Engineer: The target is a DUF433 domain-containing protein: MKNQQLLERIVLNPKVLAGKPTIKGTRLSVEYILNLLGHGASFTEIIEEYEGLTSEDIQACILFASKSLSNTTFMPLLVENT

The starting antibody Fv, numbered sequentially along each chain, is: VH: QVQLQESGPGLVKPSQTLSLTCSFSGFSSKKSRVSIGWIRQPSGKGLEWLAHINPFNLESYNPSLKSRLTISKDTSKNQVSLKITSVTAADTAVYFCAHRDIQKLYFDYWGQGTLVTVSS VL: DIQMTQSTSSLSASVGDRVTITCRASQSVGNNLNWYQQKPGKAVKLLIYYTDDLESGVPSRFSGSGSGTDYTLTISSLQQEDFATYFCQQLDPYGSTFGQGTKLEIK

The two are predicted to dock like this:
Amino acid sequence: MKNQQLLERIVLNPKVLAGKPTIKGTRLSVEYILNLLGHGASFTEIIEEYEGLTSEDIQACILFASKSLSNTTFMPLLVENT
Amino acid sequence: QVQLQESGPGLVKPSQTLSLTCSFSGFSSKKSRVSIGWIRQPSGKGLEWLAHINPFNLESYNPSLKSRLTISKDTSKNQVSLKITSVTAADTAVYFCAHRDIQKLYFDYWGQGTLVTVSS
Amino acid sequence: DIQMTQSTSSLSASVGDRVTITCRASQSVGNNLNWYQQKPGKAVKLLIYYTDDLESGVPSRFSGSGSGTDYTLTISSLQQEDFATYFCQQLDPYGSTFGQGTKLEIK
Repeated sequence: MKNQQLLERIVLNPKVLAGKPTIKGTRLSVEYILNLLGHGASFTEIIEEYEGLTSEDIQACILFASKSLSNTTFMPLLVENT
Repeated sequence: QVQLQESGPGLVKPSQTLSLTCSFSGFSSKKSRVSIGWIRQPSGKGLEWLAHINPFNLESYNPSLKSRLTISKDTSKNQVSLKITSVTAADTAVYFCAHRDIQKLYFDYWGQGTLVTVSS
Repeated sequence: DIQMTQSTSSLSASVGDRVTITCRASQSVGNNLNWYQQKPGKAVKLLIYYTDDLESGVPSRFSGSGSGTDYTLTISSLQQEDFATYFCQQLDPYGSTFGQGTKLEIK
């Protein structure tokens, strides 16, 4: 699946979680899914607990975060130890 | 038949630790992990959410009470416990446990509640 | 912290009346608002979720709505069994806040 098609799984709806980025058709925010991953949950564990959720939905959350970071100003490392 | 049952000491002295246990059953055998929350109600007053623990063992606490609360889960016994340290008369309430739907984020099944009185 | 306020603590009405119970959020919560019913000696029951979606098995005389920070629960034709206390709740993956409750008394 192309990255563009994955990103289409993420939506902004003002009525859902006050407009936080969410997986389409759910009330699961990108932030919440990334928090689960950051605390050590596997894709399999998350999919097992959330009926209808797919690995592509989780991949879309990660890709959304990656794309959000790509809009950050790049700053090269300026400090070297002697 | 989903069922939740609270158990607690009934009476606790001030400054002691209150321990509560929620025993639950009747959830699908294909889903062995559940999310349970604790809510309390002082006599004649509203509901106050205290804490919940999700299937990934992430704990969430009411910020105003967080320093006094500990939630824990024993999956092998189908039990979730809540401890409240340094109790005062203000902790006198009916204590409920409830199942939290982690997809829809509401409390869909509630226990009947257990009264805890903090008194000398 | 989001606070939920139910300014009316008790309300009296007759069987057959249309009853409206209100809840105000301290800031917008979108459609993240639920309604619960509590009867003495009974387990608390979910009625409405997402502001206006009816829980399975709840009579169609119950409905919900919301605009801005103001939310309402409406009972279109009050029945004897609707005598209870009603709570609103905002929901969030990390926490929850309930209103103080509105006790509905039948004359």

Analyst: All structures and binding outcomes here are computed predictions, and none has been measured.

Engineer: The first design is heavy-chain N54D with light-chain N31D/L91M/P93Q. Beforehand, N54 and P93 contact target Y32, N31 hydrogen-bonds to target K15 and R27, and L91 grazes R27. What is your verdict?

Analyst: Favourable; predicted binding goes up, making this the current lead. Light-chain D31 forms a salt bridge with target R27, and Q93 hydrogen-bonds to that arginine's backbone, which proline cannot do. Heavy-chain D54 keeps its hydrogen bond, while light-chain M91 has no lasting contact. Better pairing around R27 may explain the gain.

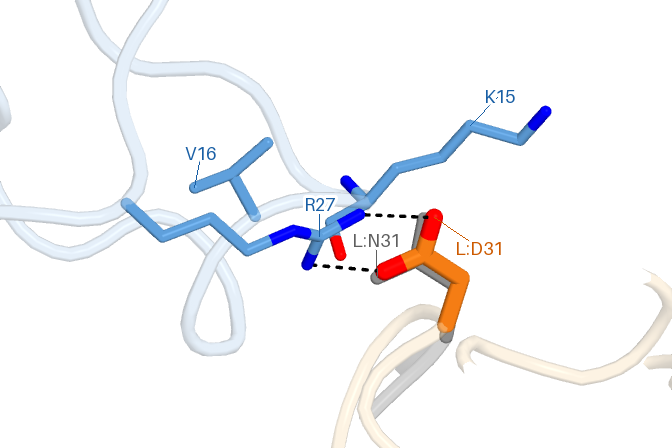
Light-chain N31D beside target K15, V16 and R27, with the old side chain gray, the new one orange and target residues blue. Throughout, dashed lines are the polar contacts of just the one model drawn; the text counts only contacts that most of the models share.

Engineer: Heavy-chain L105 and light-chain D31 and Y50 all contact target R27. Is heavy-chain L105F with light-chain D31E/Y50V likely to strengthen binding?

Analyst: No, it is predicted to be neutral, so the current lead stays. The binder's F105 and V50 still lie against R27. Its E31 loses the salt bridge, but new contacts, including one between heavy-chain R33 and target E45, may compensate.

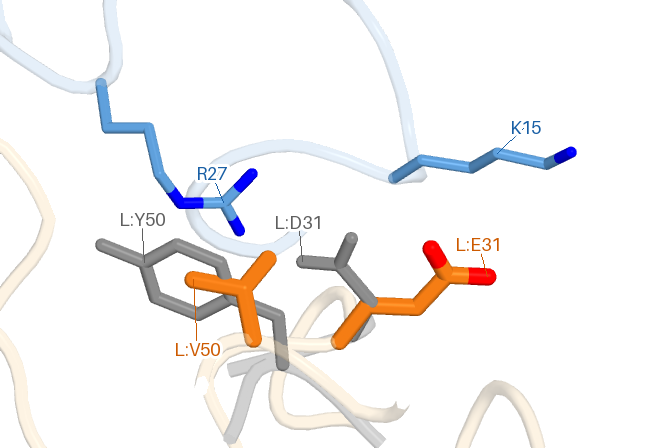
Light-chain D31E/Y50V beside target K15 and R27.

Engineer: Judge heavy-chain S32K/L58I, where S32 hydrogen-bonds to target E49 and L58 touches target L36 and H39. Does binding drop?

Analyst: No, predicted binding climbs, and both mutations are kept. Heavy-chain I58 adds target N35 to its contacts, K32 has no stable partner, and light-chain D92 gains a salt bridge with target K20. Isoleucine may fit the helix well, or lysine may suit the acidic surface nearby.

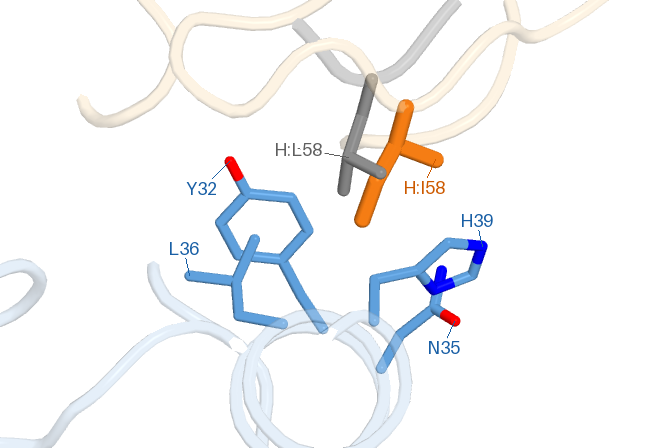
Heavy-chain L58I beside target Y32, N35, L36 and H39.

Engineer: Next is heavy-chain F56V with light-chain G30V/D31W. F56 nestles among target L36, A41, E45, I46, E49 and Y50, G30 skims the target's K15 loop, and D31 holds K15 and R27. Does the modelled complex tighten or loosen?

Analyst: It loosens greatly, and the design is dropped. Heavy-chain V56 reaches only target L36, light-chain W31 only target L17, and V30 nothing consistently. Underfilling a hydrophobic patch while removing a salt bridge probably explains the loss.

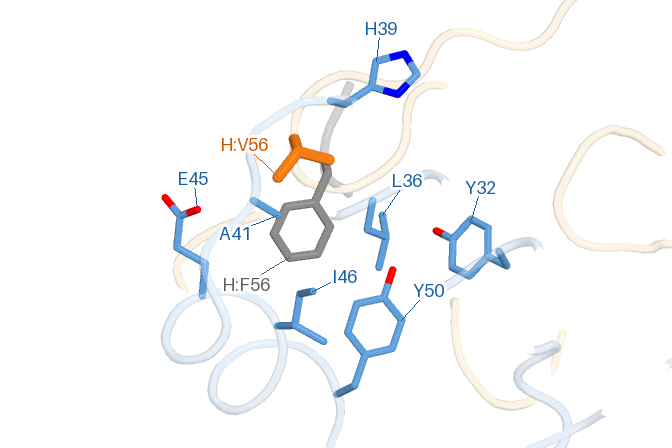
Heavy-chain F56V beside target L36, A41, E45, I46 and Y50.

Engineer: What is your verdict on heavy-chain I58L with light-chain V29I? I58 rests on target N35, L36 and H39, while V29 brushes target K15 and A18.

Analyst: Neutral; predicted binding is flat, so neither is kept. Leucine reaches the same helix residues, and light-chain I29 only grazes A18. Either isomer seems to serve at heavy-chain 58.

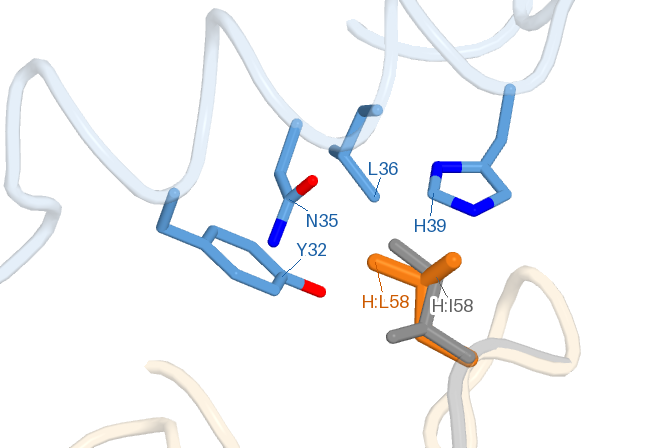
Heavy-chain I58L beside target Y32, N35, L36 and H39.

Engineer: Is light-chain Y50Q/D53E/G95S likely to strengthen binding? Of these, only Y50 steadily touches the target, at R27.

Analyst: Yes, the prediction improves, and this becomes the current lead. Light-chain Q50 both lies against R27 and hydrogen-bonds to it, while E53 and S95 remain without partners. Heavy-chain P55 also reaches target Y50. The new bond might help, but so might indirect changes in loop shape.

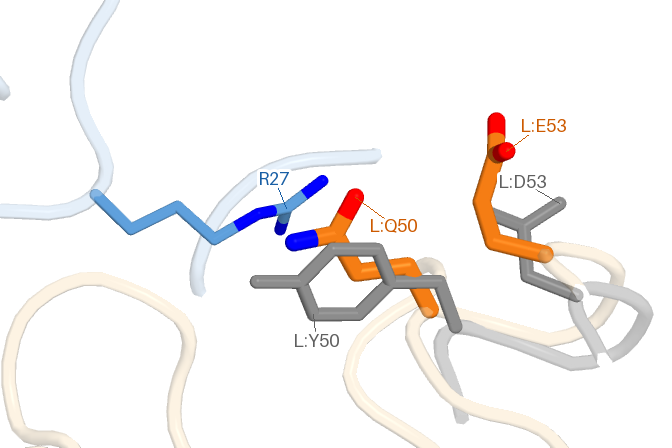
Light-chain Y50Q/D53E beside target R27.

Engineer: Judge light-chain V29I/Q50Y, given that V29 brushes target K15 and A18 and Q50 bonds to target R27. Does binding drop?

Analyst: No, it holds steady in the model, and the current lead stands. Tyrosine keeps the packing without the hydrogen bond, and I29 stays peripheral. That bond therefore looks dispensable.

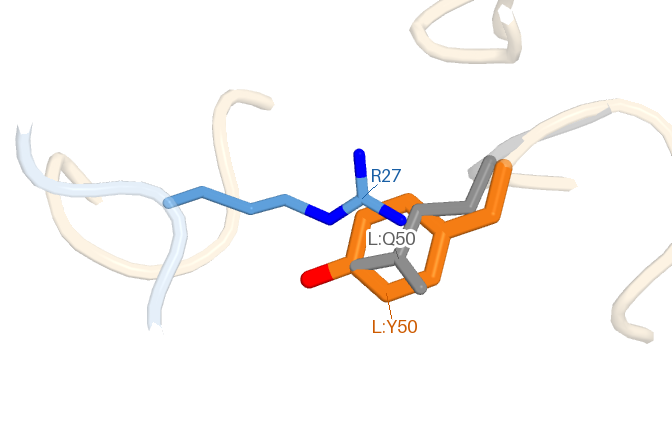
Light-chain Q50Y beside target R27.

Engineer: Now combine light-chain V29I/Q50Y with heavy-chain N57S, at a position with no regular target contact. Does the modelled complex tighten or loosen?

Analyst: Neither; it is about unchanged, and nothing is adopted. Heavy-chain S57 finds no partner, and light-chain Y50 again leans on target R27. Light-chain N32 lets go of target L17 and R27, with no evident net cost.

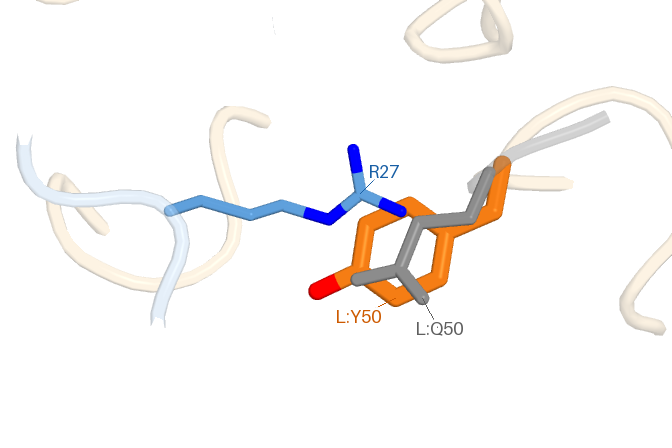
Light-chain Q50Y next to target R27.

Engineer: What verdict would you give heavy-chain P55N/I102L/Q103F? All three original residues touch target Y50, with P55 also on target E49 and I102 on target Y32.

Analyst: Unfavourable; predicted binding falls sharply, so the current lead stays. Heavy-chain N55 hydrogen-bonds to E49 and F103 gains target L28, but N55 leaves Y50 and L102 leaves Y32. The salt bridge from heavy-chain K31 to E49 also disappears. Proline's rigidity and isoleucine's shape may help seat these loops on the target's tyrosines.

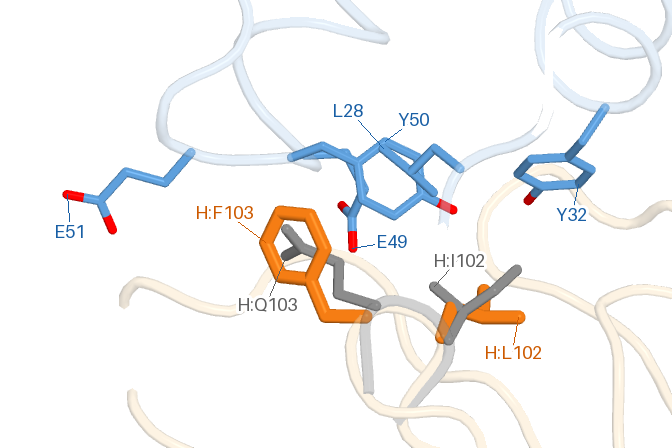
Heavy-chain I102L/Q103F beside target L28, Y32 and Y50.

Engineer: Is heavy-chain K32S/I58L with light-chain Q50Y/Q93P likely to strengthen binding? In the current lead, K32 pairs with target E48, I58 rests on the target helix, Q50 bonds to target R27, and Q93 contacts target R27, S29 and Y32.

Analyst: No, it is predicted to weaken it greatly, and is discarded. The E48 salt bridge and both glutamines' hydrogen bonds vanish, and heavy-chain L58 keeps only target H39. Since I58L and Q50Y are tolerated elsewhere, K32S and Q93P are the likelier causes.

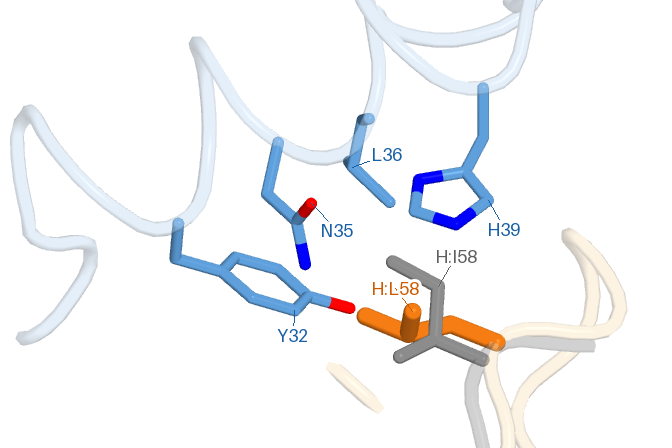
Heavy-chain I58L next to target Y32, N35, L36 and H39.

Engineer: Judge heavy-chain N57S/R100V with light-chain Q50Y. N57 and R100 lack stable target contacts, and Q50 bonds to target R27. Does binding drop?

Analyst: No, computed binding climbs, and this becomes the current lead. Light-chain Y50 rests against R27, and heavy-chain Q103 regains a hydrogen bond to the backbone of target E51. The other two mutations are neutral alongside light-chain V29I, which points to R100V. Neither S57 nor V100 engages the target, so any effect is presumably indirect.

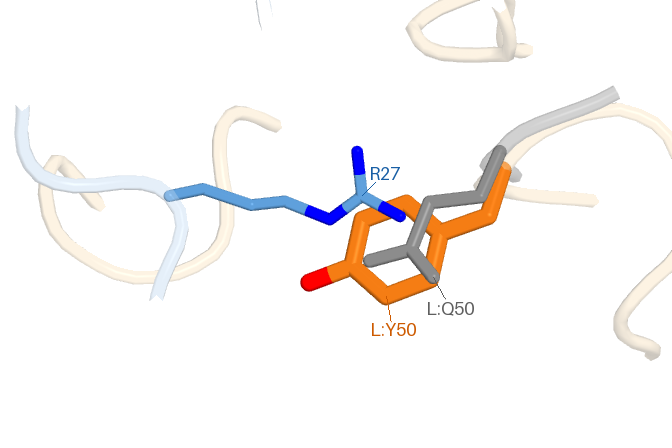
Light-chain Q50Y shown with target R27.

Engineer: Next is heavy-chain Q103E with light-chain G30S/Q93P. Q103 contacts target Y50 and E51, G30 skims target P14 and K15, and Q93 contacts target R27 and Y32. Does the modelled complex tighten or loosen?

Analyst: It loosens, so the current lead remains. Heavy-chain E103 gains target L28 and light-chain S30 gains target L17, but the bonds to the E51 and R27 backbones are gone. A plausible reason is that neither glutamate nor proline can replace glutamine as a hydrogen-bond donor.

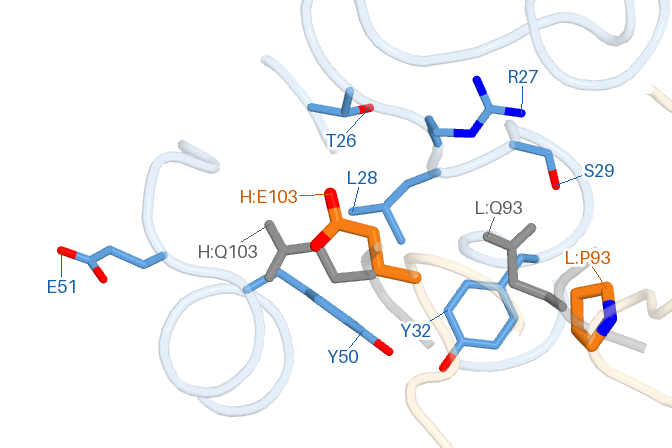
Heavy-chain Q103E and light-chain Q93P beside target R27, L28, Y32, Y50 and E51.

Engineer: What is your verdict on heavy-chain R33Y/P55L/F56A? R33 forms salt bridges with target E45, E48 and E49, P55 touches E49, and F56 fills the patch around target L36.

Analyst: Unfavourable; predicted binding goes down, and none is kept. Heavy-chain Y33 merely touches E45, and A56 only L36. L55 spreads onto target L36, E45 and Y50, perhaps partly replacing the missing ring, but it cannot restore the charge pairing.

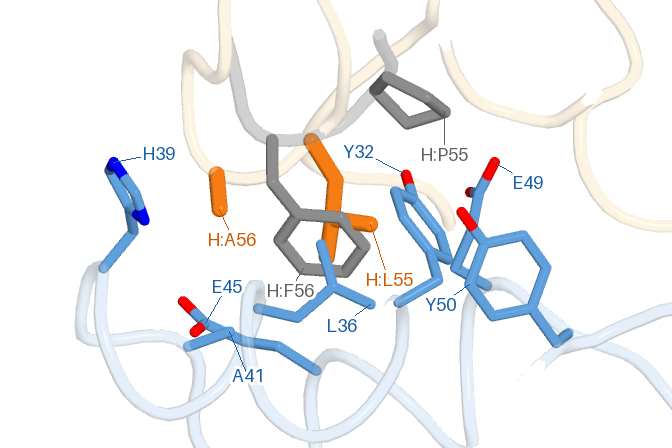
Heavy-chain P55L/F56A beside target L36, E45, E49 and Y50.

Engineer: Is heavy-chain R33K with light-chain Y50D likely to strengthen binding? R33 holds those same glutamates, and light-chain Y50 leans on target R27.

Analyst: No, the prediction is neutral, leaving the current lead in place. Heavy-chain K33 touches target E49 without the salt bridges, while light-chain D50 gains one with R27. The loss and gain may cancel.

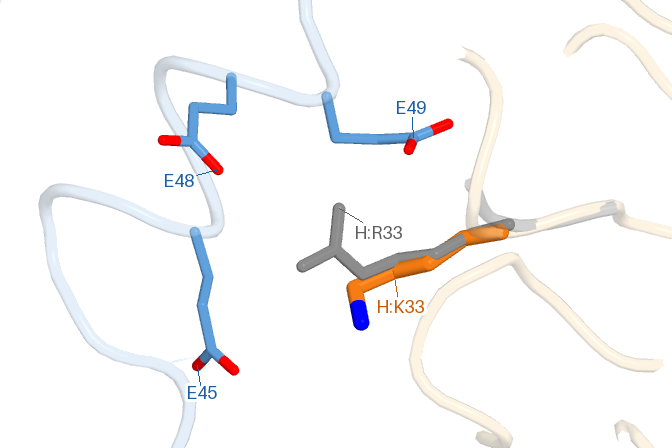
Heavy-chain R33K beside target E45, E48 and E49.

Engineer: Judge heavy-chain S57G/I58L with light-chain V29I/Q93H. S57 has no partner, I58 sits on the target helix, V29 grazes target K15, and Q93 contacts target R27 and Y32. Does binding drop?

Analyst: No, predicted binding holds steady, and the current lead is retained. Light-chain H93 keeps the bond to R27's backbone and adds target L28 and S29, while the other positions change little. Histidine can also donate a hydrogen bond, which may let it stand in for glutamine.

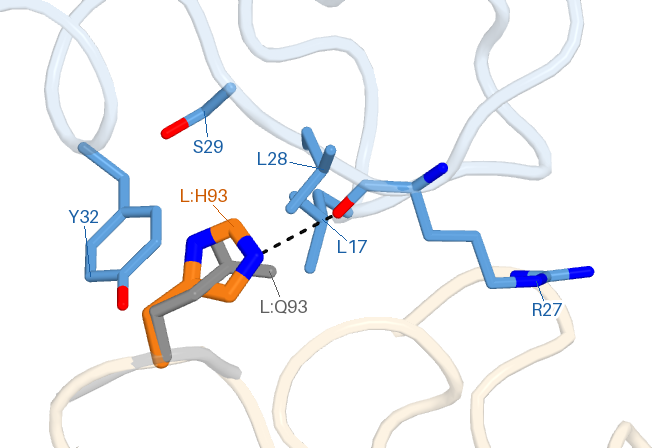
Light-chain Q93H beside target R27, L28, S29 and Y32.

Engineer: Consider heavy-chain K32S/I58L/Q103E with light-chain Q93P. K32 pairs with target E48, I58 touches target N35, L36 and H39, and the glutamines bond to the target backbone. Does the modelled complex tighten or loosen?

Analyst: It loosens, and the design is set aside. Heavy-chain S32 loses E48 and L58 loses N35. Heavy-chain E103 and light-chain P93 still touch the target but lack the backbone bonds, again suggesting that packing alone does not replace them.

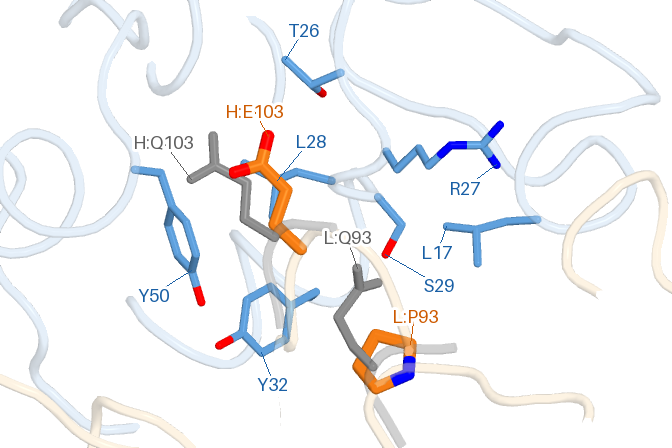
Heavy-chain Q103E and light-chain Q93P beside target R27, L28, Y32 and Y50.

Engineer: What verdict would you give heavy-chain D54Y/P55Y/F56W with light-chain V29A? D54 bonds to target Y32, P55 touches target E49, F56 fills its hydrophobic patch, and V29 brushes target K15.

Analyst: Strongly unfavourable; predicted binding falls far below the current lead. Heavy-chain Y54 loses the hydrogen bond, Y55 has no lasting contact, and W56 misses target I46 and Y50. Light-chain A29 still grazes K15. Three bulky neighbours probably cannot fit this surface together.

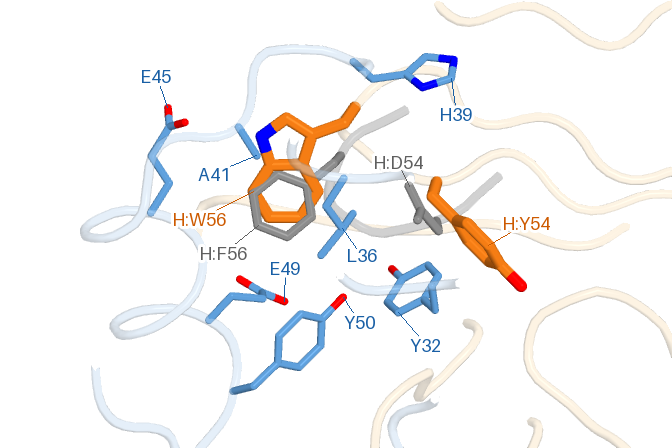
Heavy-chain D54Y/F56W beside target Y32, L36, A41, E45, E49 and Y50.

Engineer: Which design is best overall?

Analyst: The one carrying heavy-chain S32K/N54D/N57S/L58I/R100V and light-chain N31D/D53E/L91M/P93Q/G95S, which is predicted to bind far better than the start. Its sequence is: VH: QVQLQESGPGLVKPSQTLSLTCSFSGFSSKKKRVSIGWIRQPSGKGLEWLAHIDPFSIESYNPSLKSRLTISKDTSKNQVSLKITSVTAADTAVYFCAHVDIQKLYFDYWGQGTLVTVSS VL: DIQMTQSTSSLSASVGDRVTITCRASQSVGDNLNWYQQKPGKAVKLLIYYTDELESGVPSRFSGSGSGTDYTLTISSLQQEDFATYFCQQMDQYSSTFGQGTKLEIK

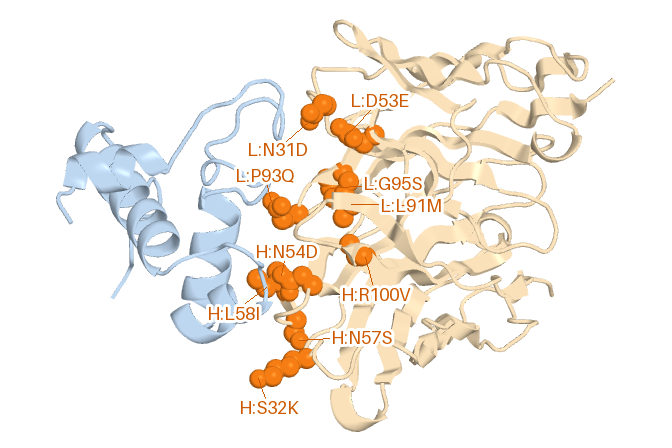
The final complex, with the target pale blue, the binder pale orange and side chains that differ from the start as orange spheres.

Engineer: What does this target want from a binder?

Analyst: The mutations come in groups, so individual preferences are inferences. Against the target's helices, the predictions favour heavy-chain F56 in the patch around target L36, I46 and Y50, supported by heavy-chain P55, a hydrogen-bonding D54, and isoleucine or leucine at 58. Basic residues at heavy-chain 32 and 33 suit target E45, E48 and E49, while heavy-chain I102 and Q103 cover target Y50.

Around target R27, they favour aspartate at light-chain 31 and a donor such as glutamine or histidine at light-chain 93, whereas light-chain 50 accepts varied side chains. Valine at heavy-chain 100 may help indirectly. They disfavour designs that shrink heavy-chain F56, crowd its loop, replace heavy-chain P55 or Q103, or put proline at light-chain 93.